# Design review: a minibinder against a YmaF family protein

## The starting design and how it sat

The target was a YmaF family protein from Halanaerobiales, and the binder was a 63-residue minibinder with two helices joined by a loop. All structures and effects on binding described here were computed by a prediction model, and none was measured in a laboratory.

Target sequence: MGKYQRDRERRRDPRDPGCPRRPGRTKNENPDFPDFPDFPDFPDIPEPERRQHVHNYRGITSYDDRHRHRFEGQTGRPIHNGDTHYHNYQGVTTTDDGHQHHYRGRTGPAINTRRGHIHEMAGETSLNDGHRHNYEESTSRPIPE

Starting binder sequence: MSSSTIKIYKYIYKKIKMALLDMIVDLNENPNDDDDDKKLEMKKFLRKMLKENTKIFKKLISQ

This is the structural model for those sequences.
Amino acid sequence: MGKYQRDRERRRDPRDPGCPRRPGRTKNENPDFPDFPDFPDFPDIPEPERRQHVHNYRGITSYDDRHRHRFEGQTGRPIHNGDTHYHNYQGVTTTDDGHQHHYRGRTGPAINTRRGHIHEMAGETSLNDGHRHNYEESTSRPIPE
Amino acid sequence: MSSSTIKIYKYIYKKIKMALLDMIVDLNENPNDDDDDKKLEMKKFLRKMLKENTKIFKKLISQ
């Protein structure tokens, strides 16, 4: 496996496919114990994602009023905020127990993995049939647009 | 708490976080539908573990 790389990749070419950038770590802030292995693929600080992309998601809601719903969809495009970004999303759940719910929200910030980044989703559905559901989900890695 | 102890806790925290994120990505990237409900429940469990790992780490370093 490779070692940790220098800071963020300085890629200037927007035609580059959605390859993950190398982590932006520059130095060991606490060198007293150099024997500990570095984490070769995890940046501590998310890198900005500049290419247009969306994320898919699939999940289930909380179990409320003796049922739950499935949901799936695709986020909107990136909304950049400093060194990170987020995505808006909205949709409608499956129809279960004779009704469905709407949901909308904004993801959390980008979370880097070894193979790209993901986002967290959390919220409540609309009030339908006298109740709401909660949901929590992780998105897919980026889907280029 | 000593600097060396904090480094050990950081190492364990990051190792567990990395493994859990990799598992989530693997589940998201598997398009197989025959166990879809089980995959969704497993992802929910893995997200819960990520949260617990962070809570435990914060508690350990807070002295």

Helix 1 lay mostly along target loops. Its K7, I8 and Y11 met target F33, F36 and F39, while M18, L21 and V25 rested against target F42, I111, R114 and R141. Binder D22, D26 and E29 paired with target R114, R115 and R141, respectively.

Helix 2 lay against the target's strands. Its L40 covered target I60, its D37 and E41 paired with target R70 and R68, and its K43, R47 and K51 faced the acidic target pair E136 and E137.

Each variant was made from the best design so far, called the baseline, and compared with it. Mutations always refer to the binder.

## The charged face of helix 2

Variant 1 combined K14→M, E41→Q and R47→E. K14 had formed a salt bridge with target D44, and E41 with target R68. R47 had bridged to target E137 and hydrogen-bonded to the backbone of target E136. The predicted outcome was a loss of affinity. The binder could not be placed reliably, plausibly because three salt bridges were removed and a negative charge now faced two glutamates.

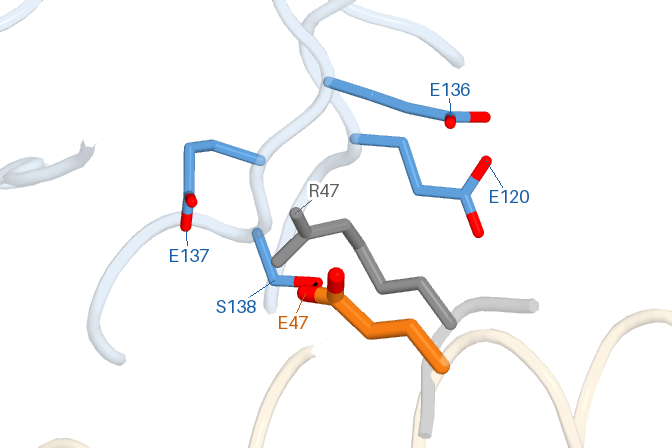
R47→E beside target E120, E136, E137 and S138, with the old side chain in gray, the new one in orange and target residues in blue. In every panel, a dashed line is a polar contact in that particular model; the discussion ignores those that don't recur across predictions.

Variant 2 paired D33→L, at a loop residue that only grazed target R58, with R47→L, opposite target E136 and E137. My read on this pair, from the prediction, was a large loss in affinity. Again no dependable pose emerged. Leucine could supply neither the charge nor the hydrogen bond of arginine, though the loop mutation may have contributed too.

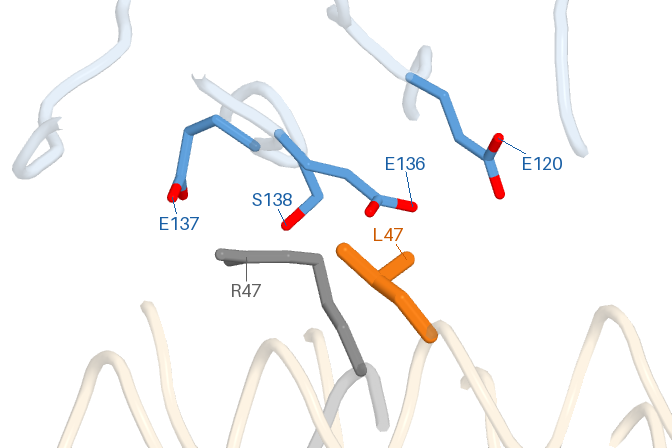
R47→L near target E120, E136, E137 and S138.

## The end of helix 1

Variant 3 carried V25→I and D35→S. V25 had rested on target R141, while D35, in the loop, had no lasting contact. On the matter of these mutations, predicted binding improved, and both entered the baseline.

In a shifted pose, I25 reached target T113, R115 and I118 as well as R141. Binder D22 gained a salt bridge to target R115, while D37 and E41 lost theirs. Since S35 stayed clear of the target, fuller packing by isoleucine's extra carbon seemed the likelier cause.

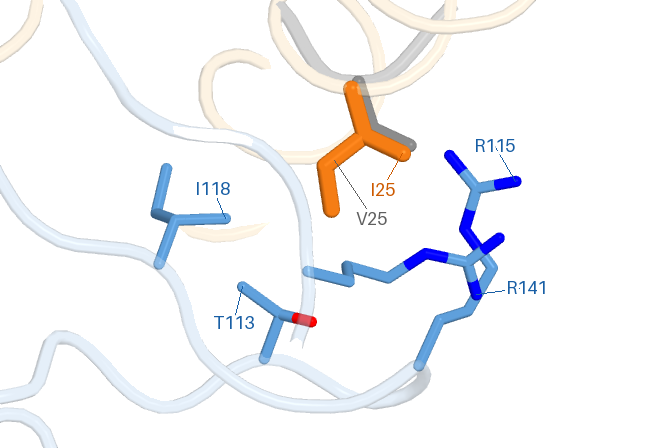
V25→I among target T113, R115, I118 and R141, with the old binder laid onto the new pose.

Variant 4 introduced D26→Y and K55→Q. D26 had paired with target R115, and K55 on helix 2 had no steady partner. Given these mutations, modelled binding to the target dropped. Neither new residue held a contact, the pose moved, and binder D22 also let go of target R115. Losing the acidic partners of that arginine probably explained the decline.

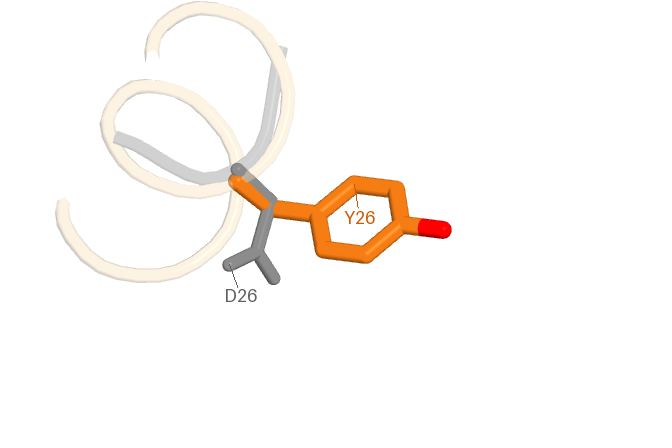
D26→Y, with the old binder laid onto the new pose and no target residue near enough to draw.

Variant 5 made Y11→I, E29→D and Q63→K. In the baseline, Y11 lay on target F36 and P37, E29 paired with target R141, and the terminal Q63 was free. The prediction was essentially no change in affinity, so the baseline stood. D29 kept the salt bridge. I11 lost its contacts, but a shift in pose brought binder Y13 onto target P37 and F39, perhaps in compensation.

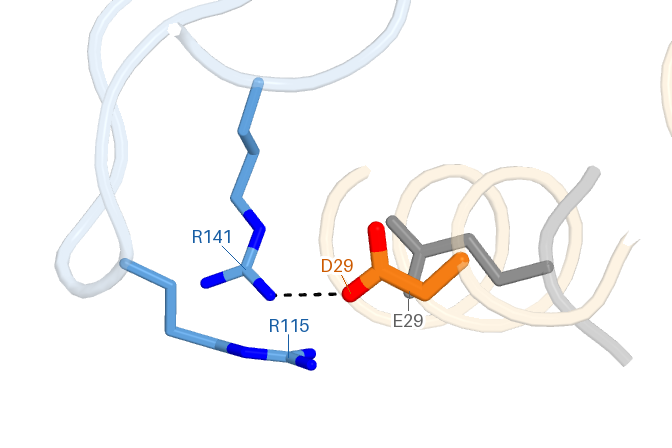
E29→D beside target R115 and R141.

Variant 6 combined I25→K and K43→L. I25 had nestled among target T113, R115, I118 and R141, and K43 had paired with target E137. I read the computed result as a large loss in affinity. No trustworthy pose remained to inspect. A lysine between two target arginines would likely be repelled, and leucine at 43 also gave up a salt bridge.

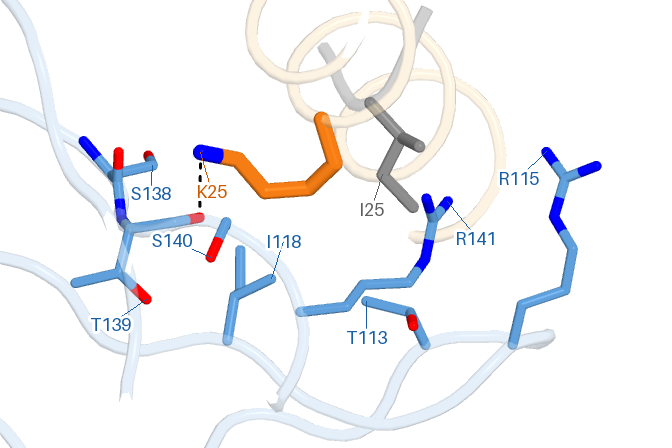
I25→K with nearby target residues, including T113, R115, I118 and R141.

Variant 7 put I25→W into that same packing site and added Q63→H at the free terminus. As for this pair, predicted binding suffered badly. The model found no convincing placement. With position 63 away from the interface, the simplest inference was that tryptophan was too bulky for the site.

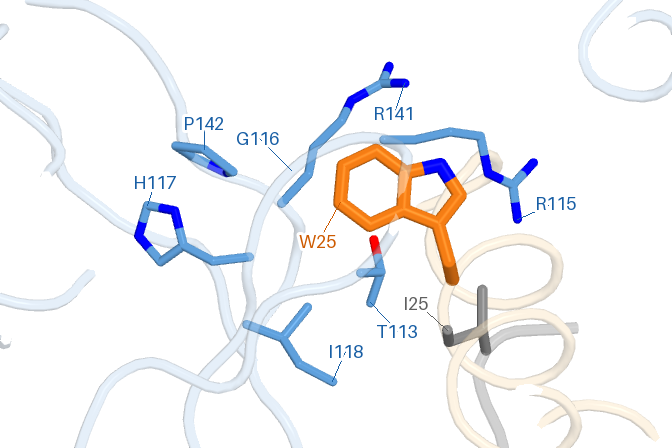
I25→W with surrounding target residues, including T113, R115, I118 and R141.

## The aromatic loop and the strands

Variant 8 brought together S4→Y, N28→T and L40→H. S4 had no stable contact, N28 only brushed target E137, S138 and T139, and L40 covered target I60. Given these three mutations, predicted binding rose sharply, and all were carried forward.

The pose shifted, with Y4 against target F33, T28 against target S140 and H40 still on target I60. Binder M18 added packing on target T113, and E29 on target S140 and R141. Better seating at both ends of helix 1 was a plausible reason, but no single mutation could be credited.

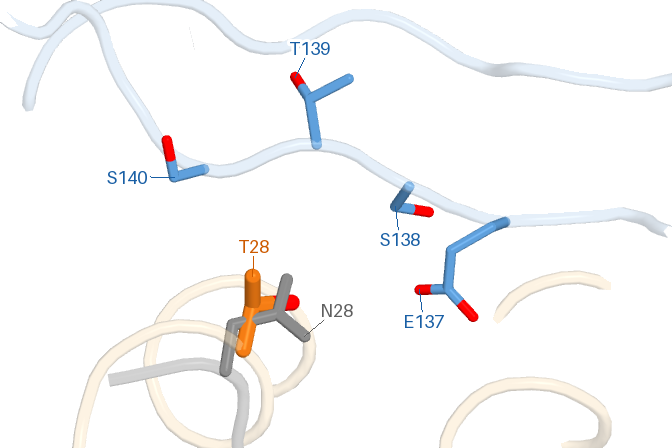
N28→T beside target E137, S138, T139 and S140.

Variant 9 carried I8→E and R47→L. I8 had touched target F36, while R47 lay along target E136 and E137, holding the former by a salt bridge and a backbone hydrogen bond. The predicted outcome was weaker affinity. In the altered pose, E8 still met target F36, but L47 kept only packing against target E137. The missing polar bonds probably mattered, despite new hydrogen bonds from binder K43 to target S138.

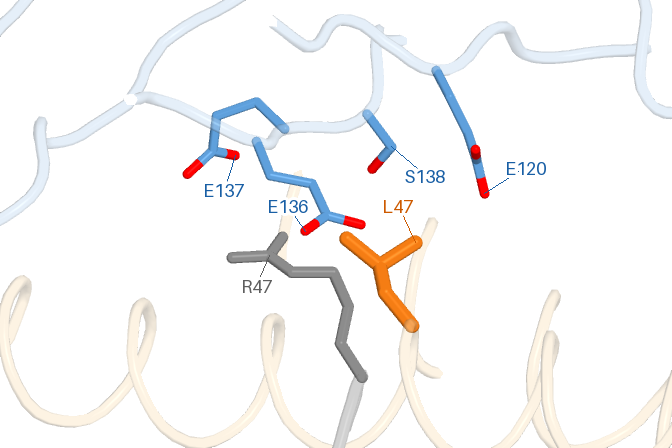
R47→L opposite target E120, E136, E137 and S138.

Variant 10 made I8→M, M18→Y and D37→E. I8 had contacted target F36, M18 had contacted target T113, and D37 had bridged target R68 and R70. My read on the prediction was no real difference, and none was kept.

M8 moved to target F39, Y18 spread over target F42, I45 and T113, and E37 met target I60 while keeping the bridge to target R70. Binder D22, however, lost its salt bridge to target R114 and its backbone hydrogen bond to target R115, so gains and losses may have cancelled.

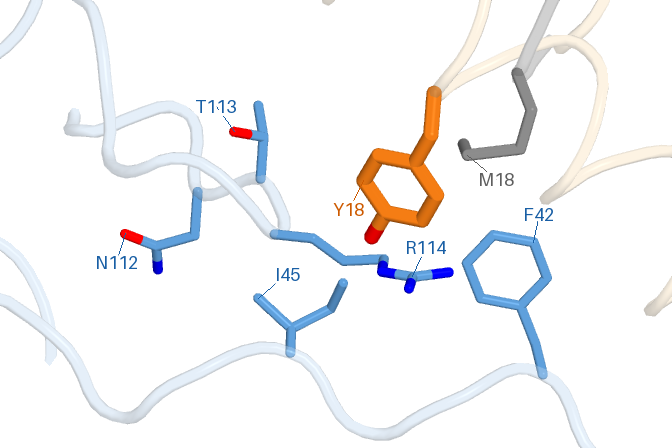
M18→Y among target F42, I45, N112, T113 and R114.

Variant 11 paired P31→E, at a loop position without a steady contact, with D36→I, whose aspartate had bridged target R58 and R70. On the matter of this pair, modelled binding was about unaffected. E31 scarcely reached target R58, while I36 lay against target R58, I60 and R70. That packing, with a new salt bridge from binder D33 to target R58, may have replaced the lost charge pairs.

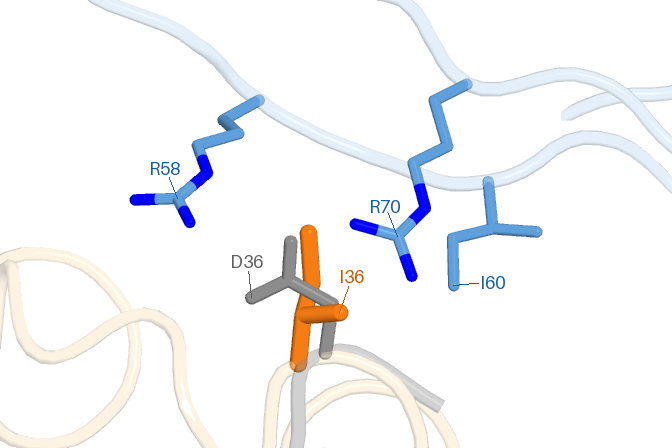
D36→I beside target R58, I60 and R70.

Variant 12 introduced K43→N and R47→K. K43 had paired with target E137, and R47 had bonded to target E136 while lying along both glutamates. With these mutations, expected binding dropped.

N43 hardly reached the target. K47 kept the backbone hydrogen bond and paired with target E120, but lacked arginine's packing, and binder M18 and T28 lost contacts too. The acidic patch appeared to favor long basic side chains, although the two mutations were not separated.

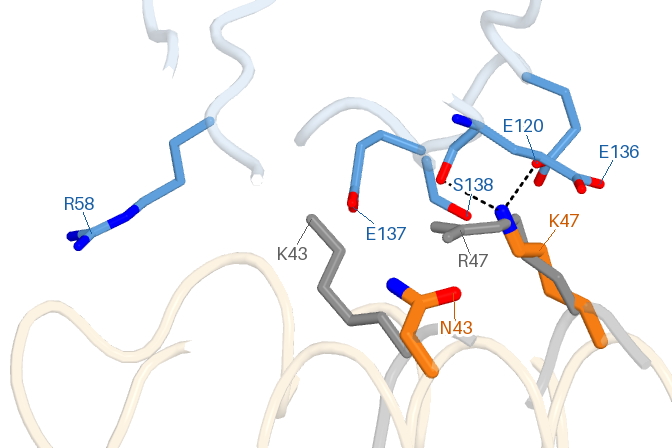
R47→K and K43→N with target R58, E120, E136, E137 and S138.

Variant 13 combined I8→M and D36→I, replacing a contact with target F36 and salt bridges to target R58 and R70. The predicted outcome was no appreciable change in affinity. M8 had no lasting contact, and I36 covered target R58, G59 and I60. Binder D33 gained a salt bridge while D22 and D37 each lost one, again suggesting a roughly even trade.

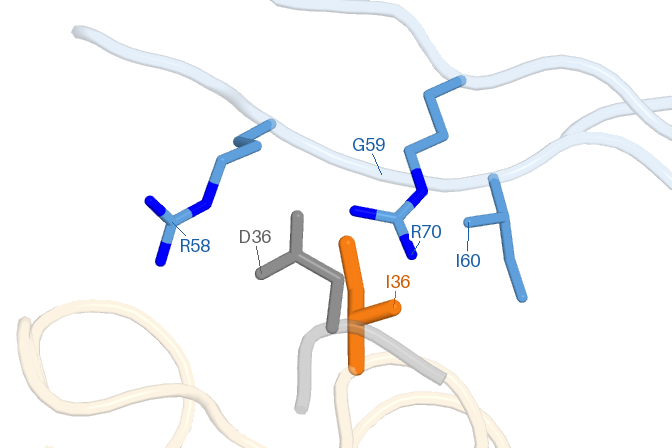
D36→I near target R58, G59, I60 and R70.

## The length of helix 1 and the edge of the acidic patch

Variant 14 carried I25→Q, D26→E and K51→N. I25 had sat against target T113, I118 and R141, D26 had paired with target R115, and K51 with target E136. I read this prediction as a large loss in affinity.

Q25 hydrogen-bonded to target T113 and still occupied the site, E26 kept its salt bridge, and N51 lost contact. The contacts alone did not explain so large a fall, though burying a polar amide in place of isoleucine may have been costly.

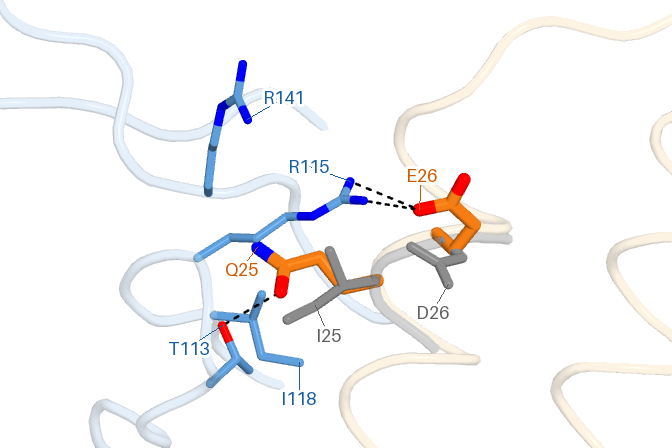
I25→Q and D26→E among target T113, R115, I118 and R141.

Variant 15 made Y4→L and K51→H, where Y4 had leaned on target F33 and K51 had bridged to target E136. As for these mutations, predicted binding was little affected. L4 still met target F33 in a shifted pose, and H51 only skimmed target E120 and E136. Apparently neither the ring at 4 nor the salt bridge at 51 was essential.

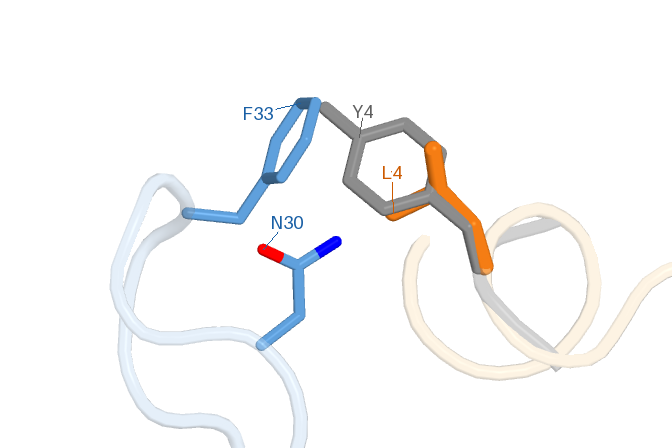
Y4→L near target N30 and F33, with the old binder laid onto the new pose.

Variant 16 combined M18→Y, A19→D and D34→Y. M18 had touched target T113, while A19 and the loop residue D34 had no steady partners. Given this set, computed binding rose, and it became the baseline.

Y18 lay across target F42, I45, T113 and R114, D19 formed a salt bridge with target R114, and Y34 stayed free. Binder D37 gained contacts with target I60 and Y63, while D22 and D26 released target R115. Because Y18 had brought no net gain in variant 10, its companions probably mattered, with D19 a plausible contributor.

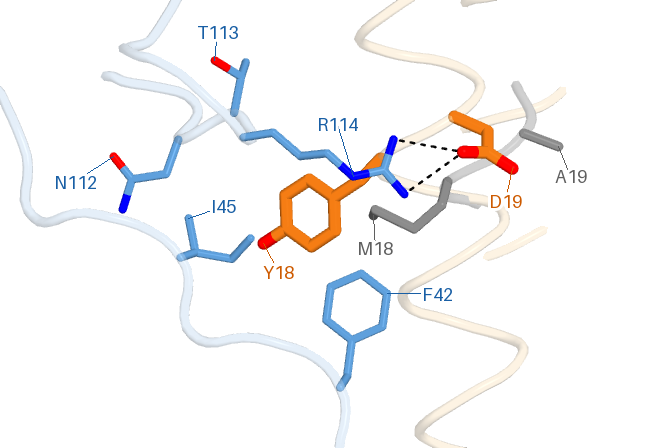
M18→Y and A19→D beside target F42, I45, N112, T113 and R114.

Variant 17 introduced K14→R, L21→I and I25→R. K14 had rested on target F42, L21 on target I111 and T113, and I25 on target T113, I118 and R141. The predicted outcome was a large loss of affinity.

R14 stayed on target F42, and I21 met target T113 and I118. R25 gave up its packing to hydrogen-bond with target S138 and T139, and binder T28 and E29 came off target S140. Vacating the hydrophobic site was the likeliest cause.

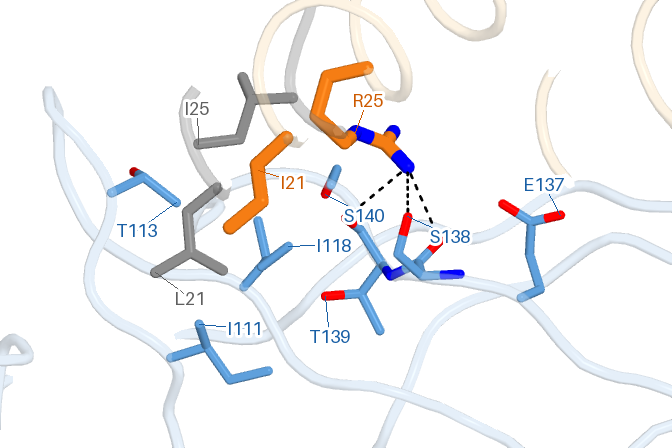
I25→R and L21→I with target residues including I111, T113, I118, S138 and T139.

## The whole interface

The best design was variant 16, predicted to bind far better than the start and modelled with a confident interface. It carried V25→I and D35→S from variant 3, S4→Y, N28→T and L40→H from variant 8, and its own M18→Y, A19→D and D34→Y.

Final binder sequence: MSSYTIKIYKYIYKKIKYDLLDMIIDLTENPNDYSDDKKHEMKKFLRKMLKENTKIFKKLISQ

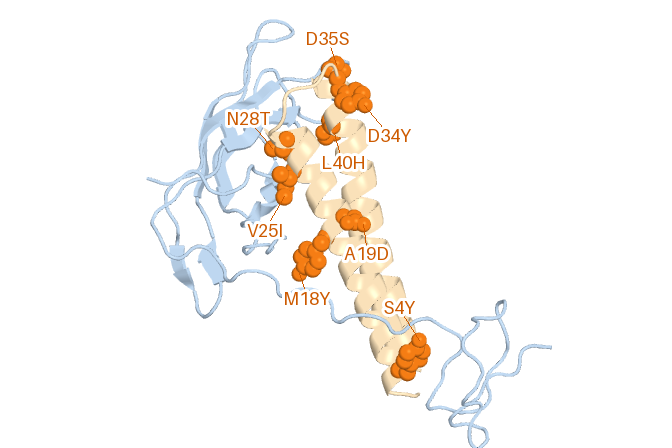
The final complex, with the target in pale blue, the binder in pale orange and side chains that differ from the start as orange spheres.

On helix 1, the predictions favored a medium-sized hydrophobic residue at 25, best of those tried isoleucine, against target T113, I118 and R141. Around it, the favored design placed L21 on target I111, T28 on target S140, and acids at 19, 22 and 29 opposite target R114 and R141. Its Y4, I8, Y11 and Y18 covered the target's phenylalanine-rich loop, although aliphatic replacements at 4 and 11 were tolerated.

On helix 2, the predictions favored lysine at 43 and arginine at 47 against target E136 and E137, with H40 over target I60. Acids at 36 and 37 suited the neighboring target arginines, though 36 also accepted isoleucine.

The changes to avoid were charged, polar or very bulky residues at 25, any of the tested replacements for R47, and loss of the positive charge at 43. Tyrosine in place of the acid at 26 also looked unfavorable. Every variant carried several mutations, so the firmest preferences were those that recurred: isoleucine at 25 and arginine at 47.